The target was a DUF2004 domain-containing protein from Bacteroidota, and the sequence used may represent a single domain of it. The site was a face of β-strands and neighbouring loops, where acidic side chains lay among hydrophobic and aromatic ones.

Target sequence: MGLFSLFKKPVIVQDDLFGRLQFIDSKDPSNNYFEGAGFFEPTQCDTEYLIQADIEGPTDEQRQFYLDLQANFEQYVEKITPLIEGEFQNWREDFKITNFTEEFTLVCITIPRQDTYPLIWDMAFTTIHDLDHHVTIDFIGKEPNGVLIDG

Starting antibody Fv (VH and VL): VH: EVQLVESGGGVVQPGRSLRLSCAASGFFFSFHDMHWVRQAPGKGPEWVAVIRFGSNKTHSADSVKGRFTISRDNSFNTLYLQMNSLGPEDTAVYYCARKHFLGALWRSNTALYFWGQGTLVTVSS VL: QSVLTQPPSVSGAPGQRVTISCTGSSSNIGAGNSVHWYQQLPGRAPKLLIFDNNISFSGVPDRFSGSKSGTSASLAITGLQTEDEAYYYCQSWDSSGSRLVFGGGTKVTVL

In silico complex, binder last:
Amino acid sequence: MGLFSLFKKPVIVQDDLFGRLQFIDSKDPSNNYFEGAGFFEPTQCDTEYLIQADIEGPTDEQRQFYLDLQANFEQYVEKITPLIEGEFQNWREDFKITNFTEEFTLVCITIPRQDTYPLIWDMAFTTIHDLDHHVTIDFIGKEPNGVLIDG
Amino acid sequence: EVQLVESGGGVVQPGRSLRLSCAASGFFFSFHDMHWVRQAPGKGPEWVAVIRFGSNKTHSADSVKGRFTISRDNSFNTLYLQMNSLGPEDTAVYYCARKHFLGALWRSNTALYFWGQGTLVTVSS
Amino acid sequence: QSVLTQPPSVSGAPGQRVTISCTGSSSNIGAGNSVHWYQQLPGRAPKLLIFDNNISFSGVPDRFSGSKSGTSASLAITGLQTEDEAYYYCQSWDSSGSRLVFGGGTKVTVL
Repeated sequence: MGLFSLFKKPVIVQDDLFGRLQFIDSKDPSNNYFEGAGFFEPTQCDTEYLIQADIEGPTDEQRQFYLDLQANFEQYVEKITPLIEGEFQNWREDFKITNFTEEFTLVCITIPRQDTYPLIWDMAFTTIHDLDHHVTIDFIGKEPNGVLIDG
Repeated sequence: EVQLVESGGGVVQPGRSLRLSCAASGFFFSFHDMHWVRQAPGKGPEWVAVIRFGSNKTHSADSVKGRFTISRDNSFNTLYLQMNSLGPEDTAVYYCARKHFLGALWRSNTALYFWGQGTLVTVSS
Repeated sequence: QSVLTQPPSVSGAPGQRVTISCTGSSSNIGAGNSVHWYQQLPGRAPKLLIFDNNISFSGVPDRFSGSKSGTSASLAITGLQTEDEAYYYCQSWDSSGSRLVFGGGTKVTVL
């Protein structure tokens, strides 16, 4: 029946670093990804991640990307803070971030395929300063490229 | 595996109330907007309400505004729909649903990929 | 009545092509908002078939395709098979009402 071909059982894999992952596939394999979640040490909060990958699972390069992000998170915070402040100063001229990890929670990381450089990826945050919106930072390589406040 | 399981449906008389629940698992519930969608017999789906992550701000369809209240308990990964002043026009299967995508690069802001199996509410004299 | 308009039914013989239209307005599809398509069998929840106008999952047969133009969208099924008999719904965002909107559904019948 056509229903059964469209309702294939979910493909679930277990990754040593990322834990339990659900595979989401598309006709165009470039849209394939895993959805998962885990504890993000720098913010002491749970975070979801979307890992752009084929059914064989995340690559070692993607695992290293995530570990490097955790290890260097403070450096990313230093780079993104002035961009976020600039966006919020459109509504509150004297807005400043005084303690990033108390004021922002990382809720999603998109982990890109490691086959085309520079890497294009993003992080999305919730914030105590705007409960209705995510703050999304897109990156080119290690450099923030833009801020989107959207929810 | 992402799972959504609705409960609380049943047969009620006009003017009465019901509270629906949706148990969520397999994802971090608190990070997602959650939706109720209903489908009357023989009709297409009708969006009912959303509760936003974080703020828990809500928005609902004009047809239920003032009568239905969506809420959530992130500690128990549970979505609720309190339905007051029910009428025959509220007879439907009620689904909880979650959007396809969270991250900016892969936003399908409006597609509902994950659905529960639904719970039937019948409003009948 | 539904915000998005679909024909109530379409039919075709096995192997034929059928199309399902989804007509919206300037506040939804015409505002540039994406269209999504769902398949539903009796007693089951709707299942997302195609999202963002034309992106489908690998489990969806190649004979299903979506398109959008102006204020309207279309789902095409080529090489119609008996298992394609189901209800199909379109869905989009309505900017004026700040809400999700669905079509009334189209029953595809395989003759």

Residues were numbered sequentially along each chain, without an antibody numbering scheme. No measured affinities underlie this work; all structures and binding outcomes were computed predictions.

In the starting model, the heavy-chain CDRs covered the strands and the loop around target D132, while the light chain lay against the target's N-terminal region. Each variant was built on the current lead, initially the starting Fv, and compared with it.

Predicted binding strength for the heavy-chain R52->A variant seemed level with that of the current lead. In CDR-H2, the arginine had hydrogen-bonded to the backbone of target G151, the C-terminal residue. Alanine cannot make that bond, so the result suggested that it was dispensable. The variant could not be placed reliably on the target, however, which left this reading tentative. The mutation was not kept.

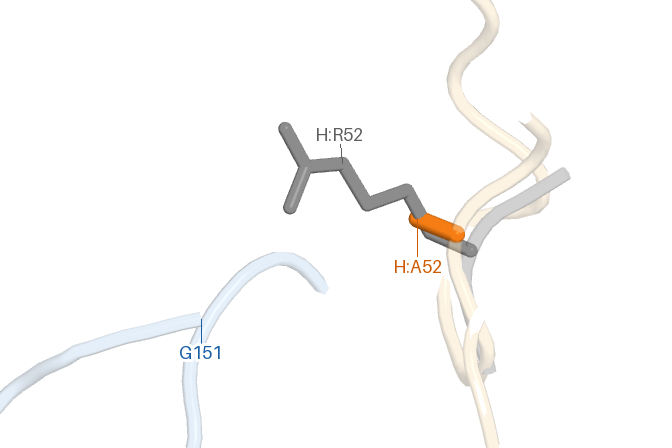
Heavy-chain R52->A near target G151, with the old side chain in gray, the new one in orange and target residues in blue. Here and below, any dashes link polar atoms that lie close in one sampled model; only those that persist from model to model count as bonds in the text.

The heavy-chain F31->Y variant was expected to bind more tightly than the current lead. This CDR-H1 phenylalanine had packed against target D46, T47, E48 and V107. Tyrosine retained all but the T47 contact and added a hydrogen bond to the D46 backbone. Its hydroxyl probably supplied a polar anchor while the ring preserved the packing. Elsewhere, heavy-chain A104 replaced heavy-chain L105 in packing on target D122. The variant became the current lead.

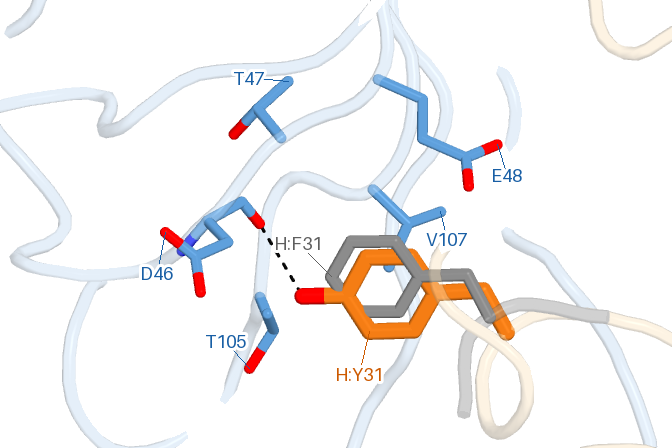
Heavy-chain F31->Y with target D46, T47, E48, T105 and V107.

The Fv carrying heavy-chain F53->W was predicted to be a weaker binder than the current lead. Both aromatic residues rested on target T126, H133 and H134 from CDR-H2, so these contacts did not explain the loss. The larger indole may have fitted less comfortably beside the histidines while reaching no new partner. Phenylalanine was retained.

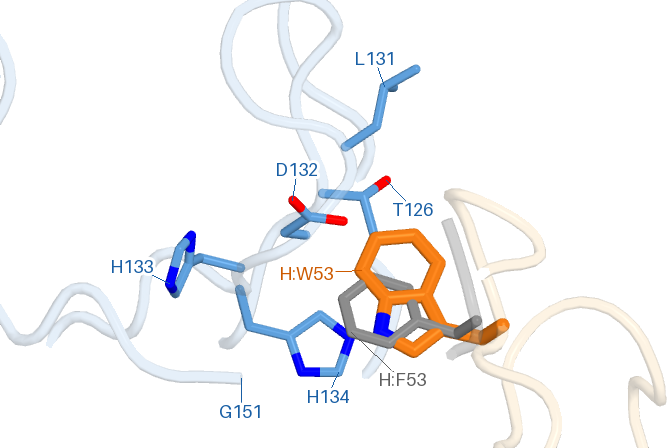
Heavy-chain F53->W with target T126, H133, H134 and the neighbouring L131, D132 and G151.

In terms of predicted binding, heavy-chain L102->T was a step backward from the current lead. The CDR-H3 leucine had lain against target E48 and C108, whereas threonine made no persistent contact. The adjacent heavy-chain F101 picked up target C108 but let go of target Y33. Threonine, being shorter and more polar, was probably unable to fill the space that leucine occupied over the strands, and it was not adopted.

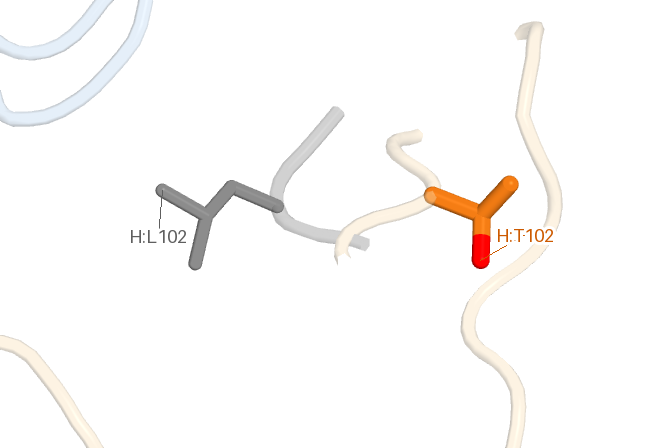
Heavy-chain L102->T, with the old binder superimposed on the new pose and no target residue close enough to be drawn.

For light-chain I55->T, binding was expected to hold. Either side chain at this CDR-L2 position only grazed target S26 and N31. Nearby, the hydrogen bond to target K27 passed from the backbone of light-chain V60 to that of light-chain F64, and light-chain D62 lost its salt bridge to the same lysine. The position appeared too peripheral for the change in polarity to matter, and the current lead was unchanged.

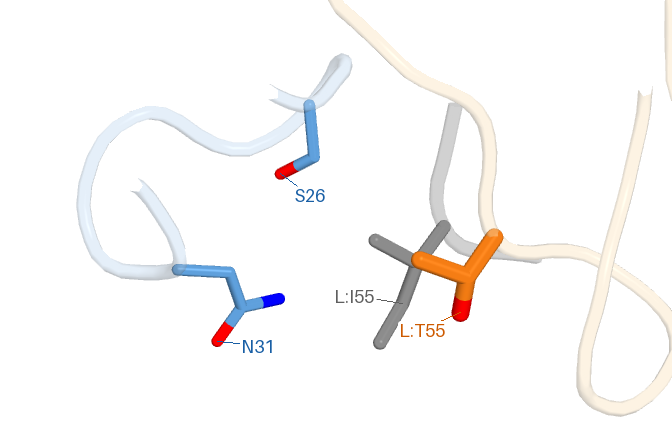
Light-chain I55->T with target S26 and N31.

Computed binding strength for the heavy-chain F28->S variant was far lower than for the current lead. The CDR-H1 phenylalanine had spread across target A37, D46, T47 and E48, with its backbone hydrogen-bonded to E48. The serine variant yielded no trustworthy model of the complex, so its contacts could not be compared. The ring was probably a major anchor whose broad nonpolar surface a small hydroxyl side chain could not replace, and it was kept.

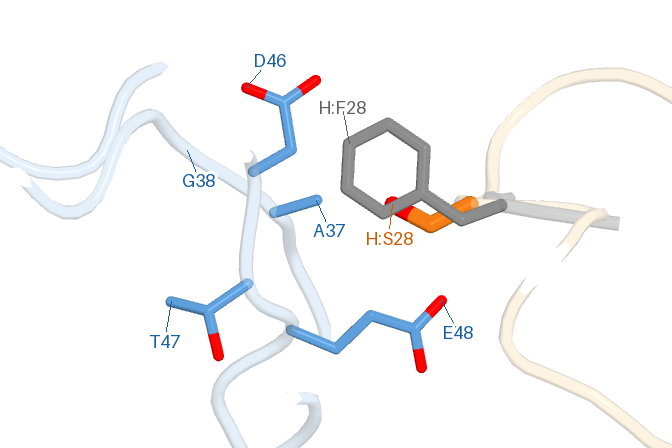
Heavy-chain F28->S with target A37, G38, D46, T47 and E48.

The heavy-chain F53->E variant was expected to bind much more weakly than the current lead. It gave up the ring that lay on target T126, H133 and H134, and its position on the target was uncertain. A carboxylate here would be costly to desolvate and might be repelled by target D132. Together with the tryptophan result, this suggested a preference for a nonpolar side chain about the size of phenylalanine. Glutamate was rejected.

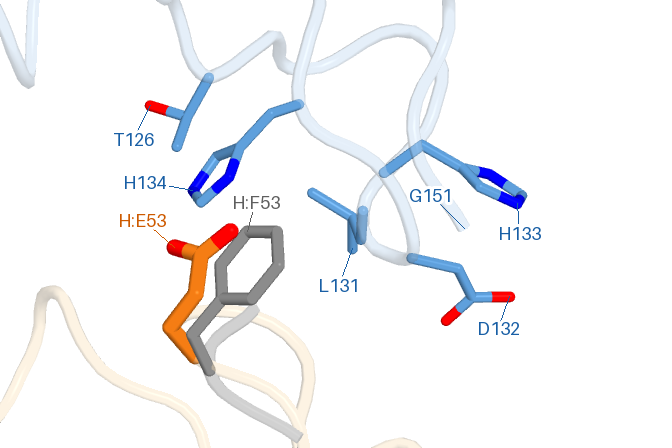
Heavy-chain F53->E with target T126, L131, D132, H133, H134 and G151.

The Fv with heavy-chain R52->S emerged as a stronger predicted binder than the current lead. In that lead, arginine had hydrogen-bonded to the backbones of target D132 and G151 and leaned on G151. Serine instead packed against D132 and hydrogen-bonded to its side chain. The surrounding contacts shifted: heavy-chain G54 took over from heavy-chain S55 in backbone pairing with target L131, heavy-chain F53 packed on L131, and the backbone of heavy-chain Y31 bonded to target H134. Since alanine had brought no gain, the benefit probably required the hydroxyl as well as the smaller size. This variant became the current lead.

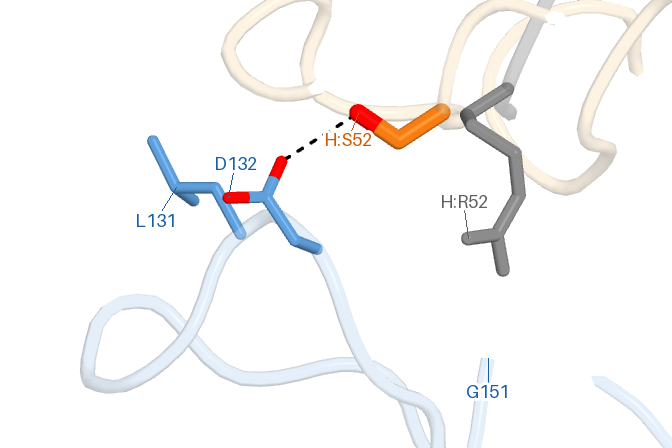
Heavy-chain R52->S with target L131, D132 and G151.

For predicted binding, heavy-chain Y31->W was a large step backward from the current lead. Tryptophan still touched target E48 and V107, kept the backbone bond to target H134, and added packing on target D46 and T47. It lacked the tyrosine's hydrogen bond to the D46 backbone, however. Extra surface evidently did not compensate, and the bulkier ring may also have fitted poorly. Tyrosine stayed in place.

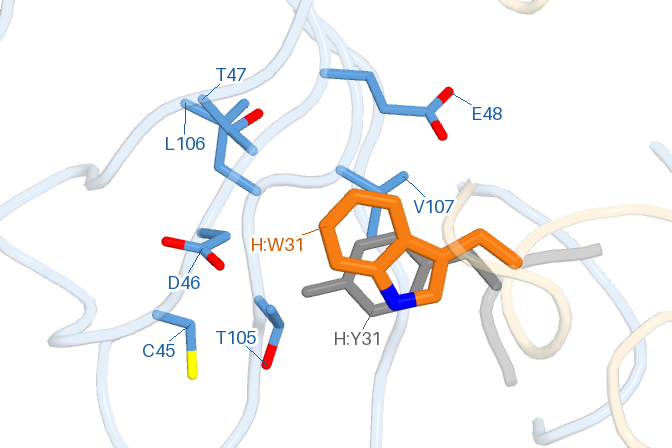
Heavy-chain Y31->W with target D46, T47, E48, V107 and their neighbours.

With heavy-chain S52->N, binding was expected to fall sharply. Asparagine still hydrogen-bonded to target D132 and also reached the backbone of target L131, but it no longer packed on D132. Backbone bonds were lost from heavy-chain G54 to L131 and from heavy-chain N56 and K57 to D132. The larger amide may have disturbed the close fit between the loops, which new contacts, including a salt bridge from heavy-chain R98 to target E35, did not offset. Serine was retained.

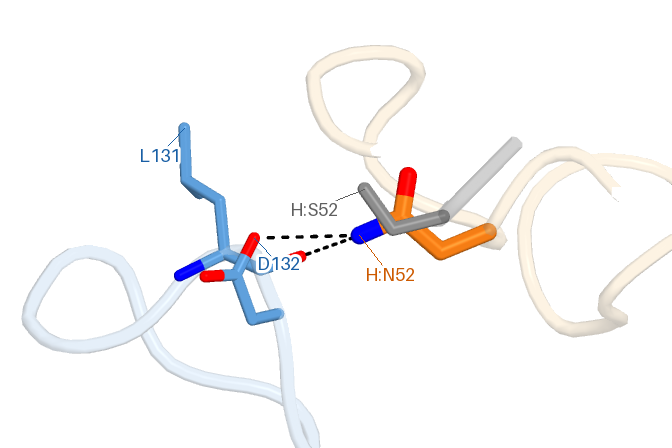
Heavy-chain S52->N with target L131 and D132.

Modelled binding strength for the heavy-chain Y113->R variant was higher than for the current lead. In that lead, the CDR-H3 tyrosine only brushed target Q22 and I24, whereas arginine formed a salt bridge with target E35. A long cationic side chain thus appeared to make better use of the position, at little cost in packing. New hydrogen bonds from heavy-chain N56 to target D132 and from heavy-chain K57 to target H133 may also have contributed. The variant was taken forward as the current lead.

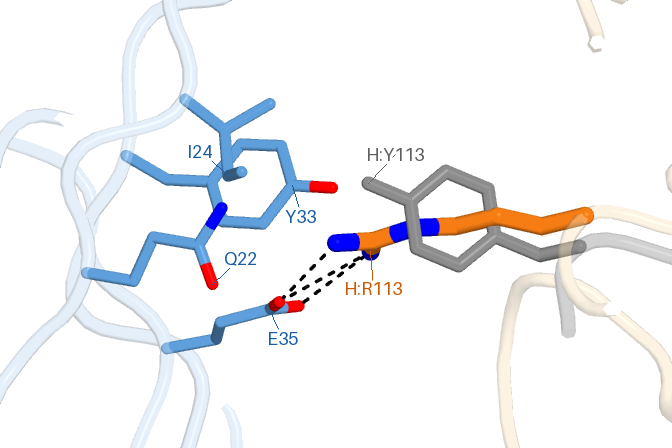
Heavy-chain Y113->R with target Q22, I24, Y33 and E35.

The heavy-chain L105->P variant was expected to bind about as tightly as the current lead. The CDR-H3 leucine had packed on target D122 and hydrogen-bonded to it through the backbone. Proline, which has no backbone NH, lost both interactions and made only glancing contact with target Q52 and T110. Its neighbours may have compensated, as heavy-chain R107 formed a salt bridge with D122 and the backbone of heavy-chain A104 bonded to T110. The mutation was not carried forward.

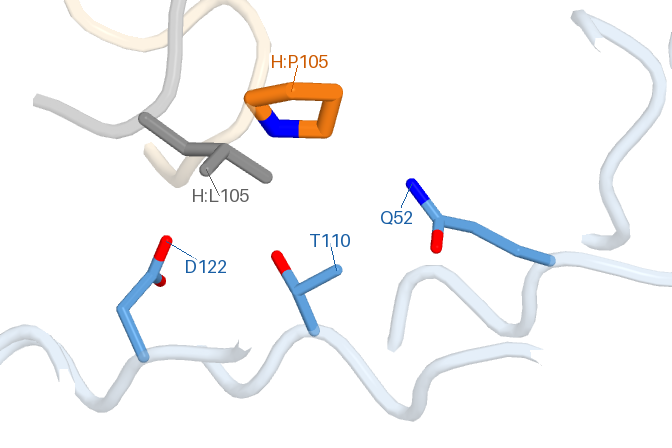
Heavy-chain L105->P with target Q52, T110 and D122.

The Fv bearing heavy-chain Y31->D was a far weaker predicted binder than the current lead. Aspartate kept the contact with target V107 and the backbone bond to target H134, but lost the bond to target D46 and the packing on target E48. Heavy-chain H32 also stopped packing on E48. The short side chain probably left a gap while bringing negative charge close to the target's own carboxylates. It was discarded.

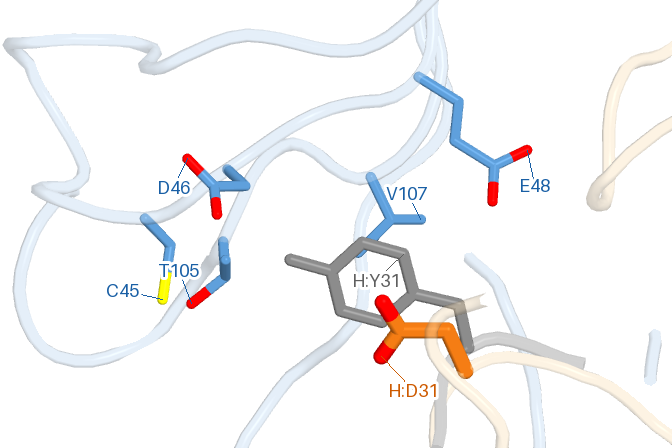
Heavy-chain Y31->D with target C45, D46, E48, T105 and V107.

In predicted binding, heavy-chain Y31->L was a major setback relative to the current lead. Of the tyrosine's partners, leucine retained only target V107. Heavy-chain F28 and H32 lost their packing on target E48, and heavy-chain L102 lost its contact with target H134. Hydrophobicity alone therefore seemed insufficient at a position where a flat ring may also have supported the neighbouring contacts. Tyrosine was kept.

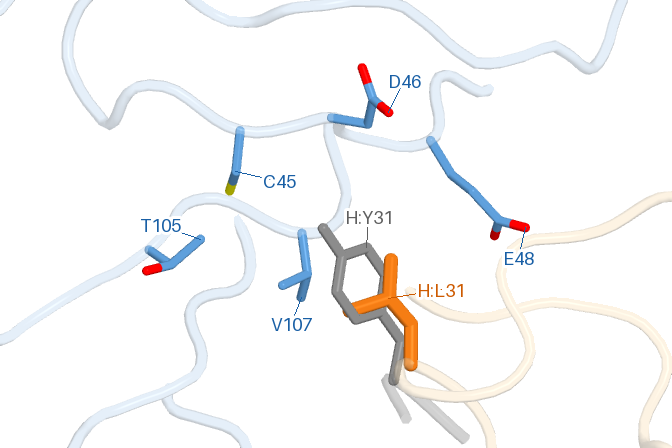
Heavy-chain Y31->L with target C45, D46, E48, T105 and V107.

For heavy-chain L105->I, the model indicated that binding would hold. Isoleucine preserved the backbone hydrogen bond to target D122 but packed on target T110 instead of D122. As with proline, this part of CDR-H3 seemed able to trade one contact for another at little cost. The current lead was unchanged.

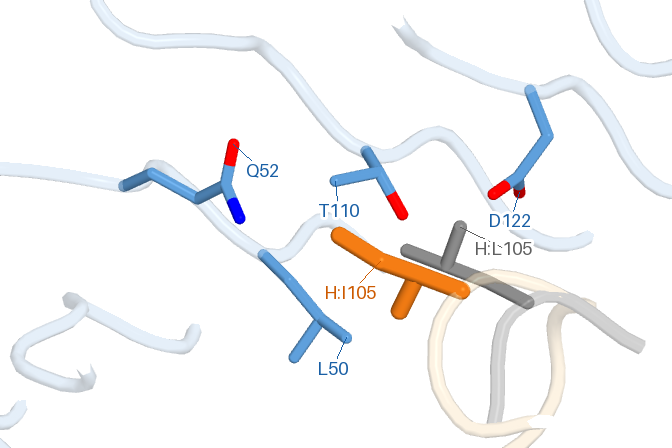
Heavy-chain L105->I with target L50, Q52, T110 and D122.

The best design overall carried heavy-chain F31->Y + R52->S + Y113->R and an unaltered light chain. It was predicted to bind far better than the starting Fv, and its interface was modelled with confidence.

Final sequence: VH: EVQLVESGGGVVQPGRSLRLSCAASGFFFSYHDMHWVRQAPGKGPEWVAVISFGSNKTHSADSVKGRFTISRDNSFNTLYLQMNSLGPEDTAVYYCARKHFLGALWRSNTALRFWGQGTLVTVSS VL: QSVLTQPPSVSGAPGQRVTISCTGSSSNIGAGNSVHWYQQLPGRAPKLLIFDNNISFSGVPDRFSGSKSGTSASLAITGLQTEDEAYYYCQSWDSSGSRLVFGGGTKVTVL

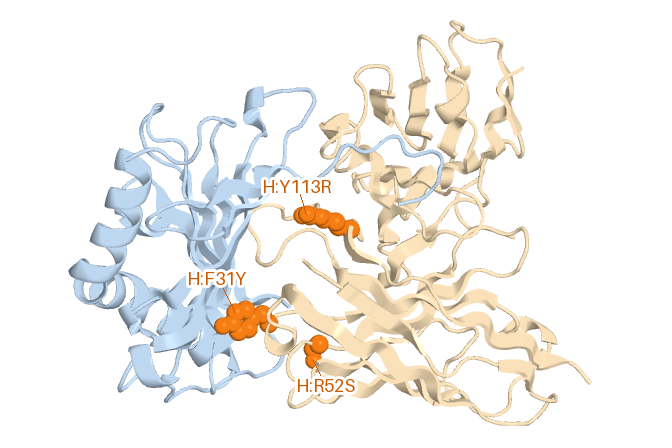
The final complex, with the target in pale blue, the binder in pale orange and the side chains that differ from the start as orange spheres.

Overall, the predictions favored hydrophobic anchors of the right size, combined with precisely placed polar groups. The patch around target A37, D46, E48 and V107 was best served by phenylalanine at heavy-chain 28 and tyrosine at heavy-chain 31, the latter offering both a ring and a hydrogen bond to the D46 backbone. Phenylalanine at heavy-chain 53 suited target T126 and the L131–H134 segment, and leucine at heavy-chain 102 covered target V107, C108 and H134. Among polar contacts, the models preferred a compact serine at heavy-chain 52 against target D132 and an arginine at heavy-chain 113 paired with target E35. Heavy-chain 105 and light-chain 55 tolerated the substitutions tried. The predictions argued against small polar residues at heavy-chain 28 or 102, tryptophan or acidic residues at heavy-chain 31 or 53, leucine at heavy-chain 31, and asparagine at heavy-chain 52.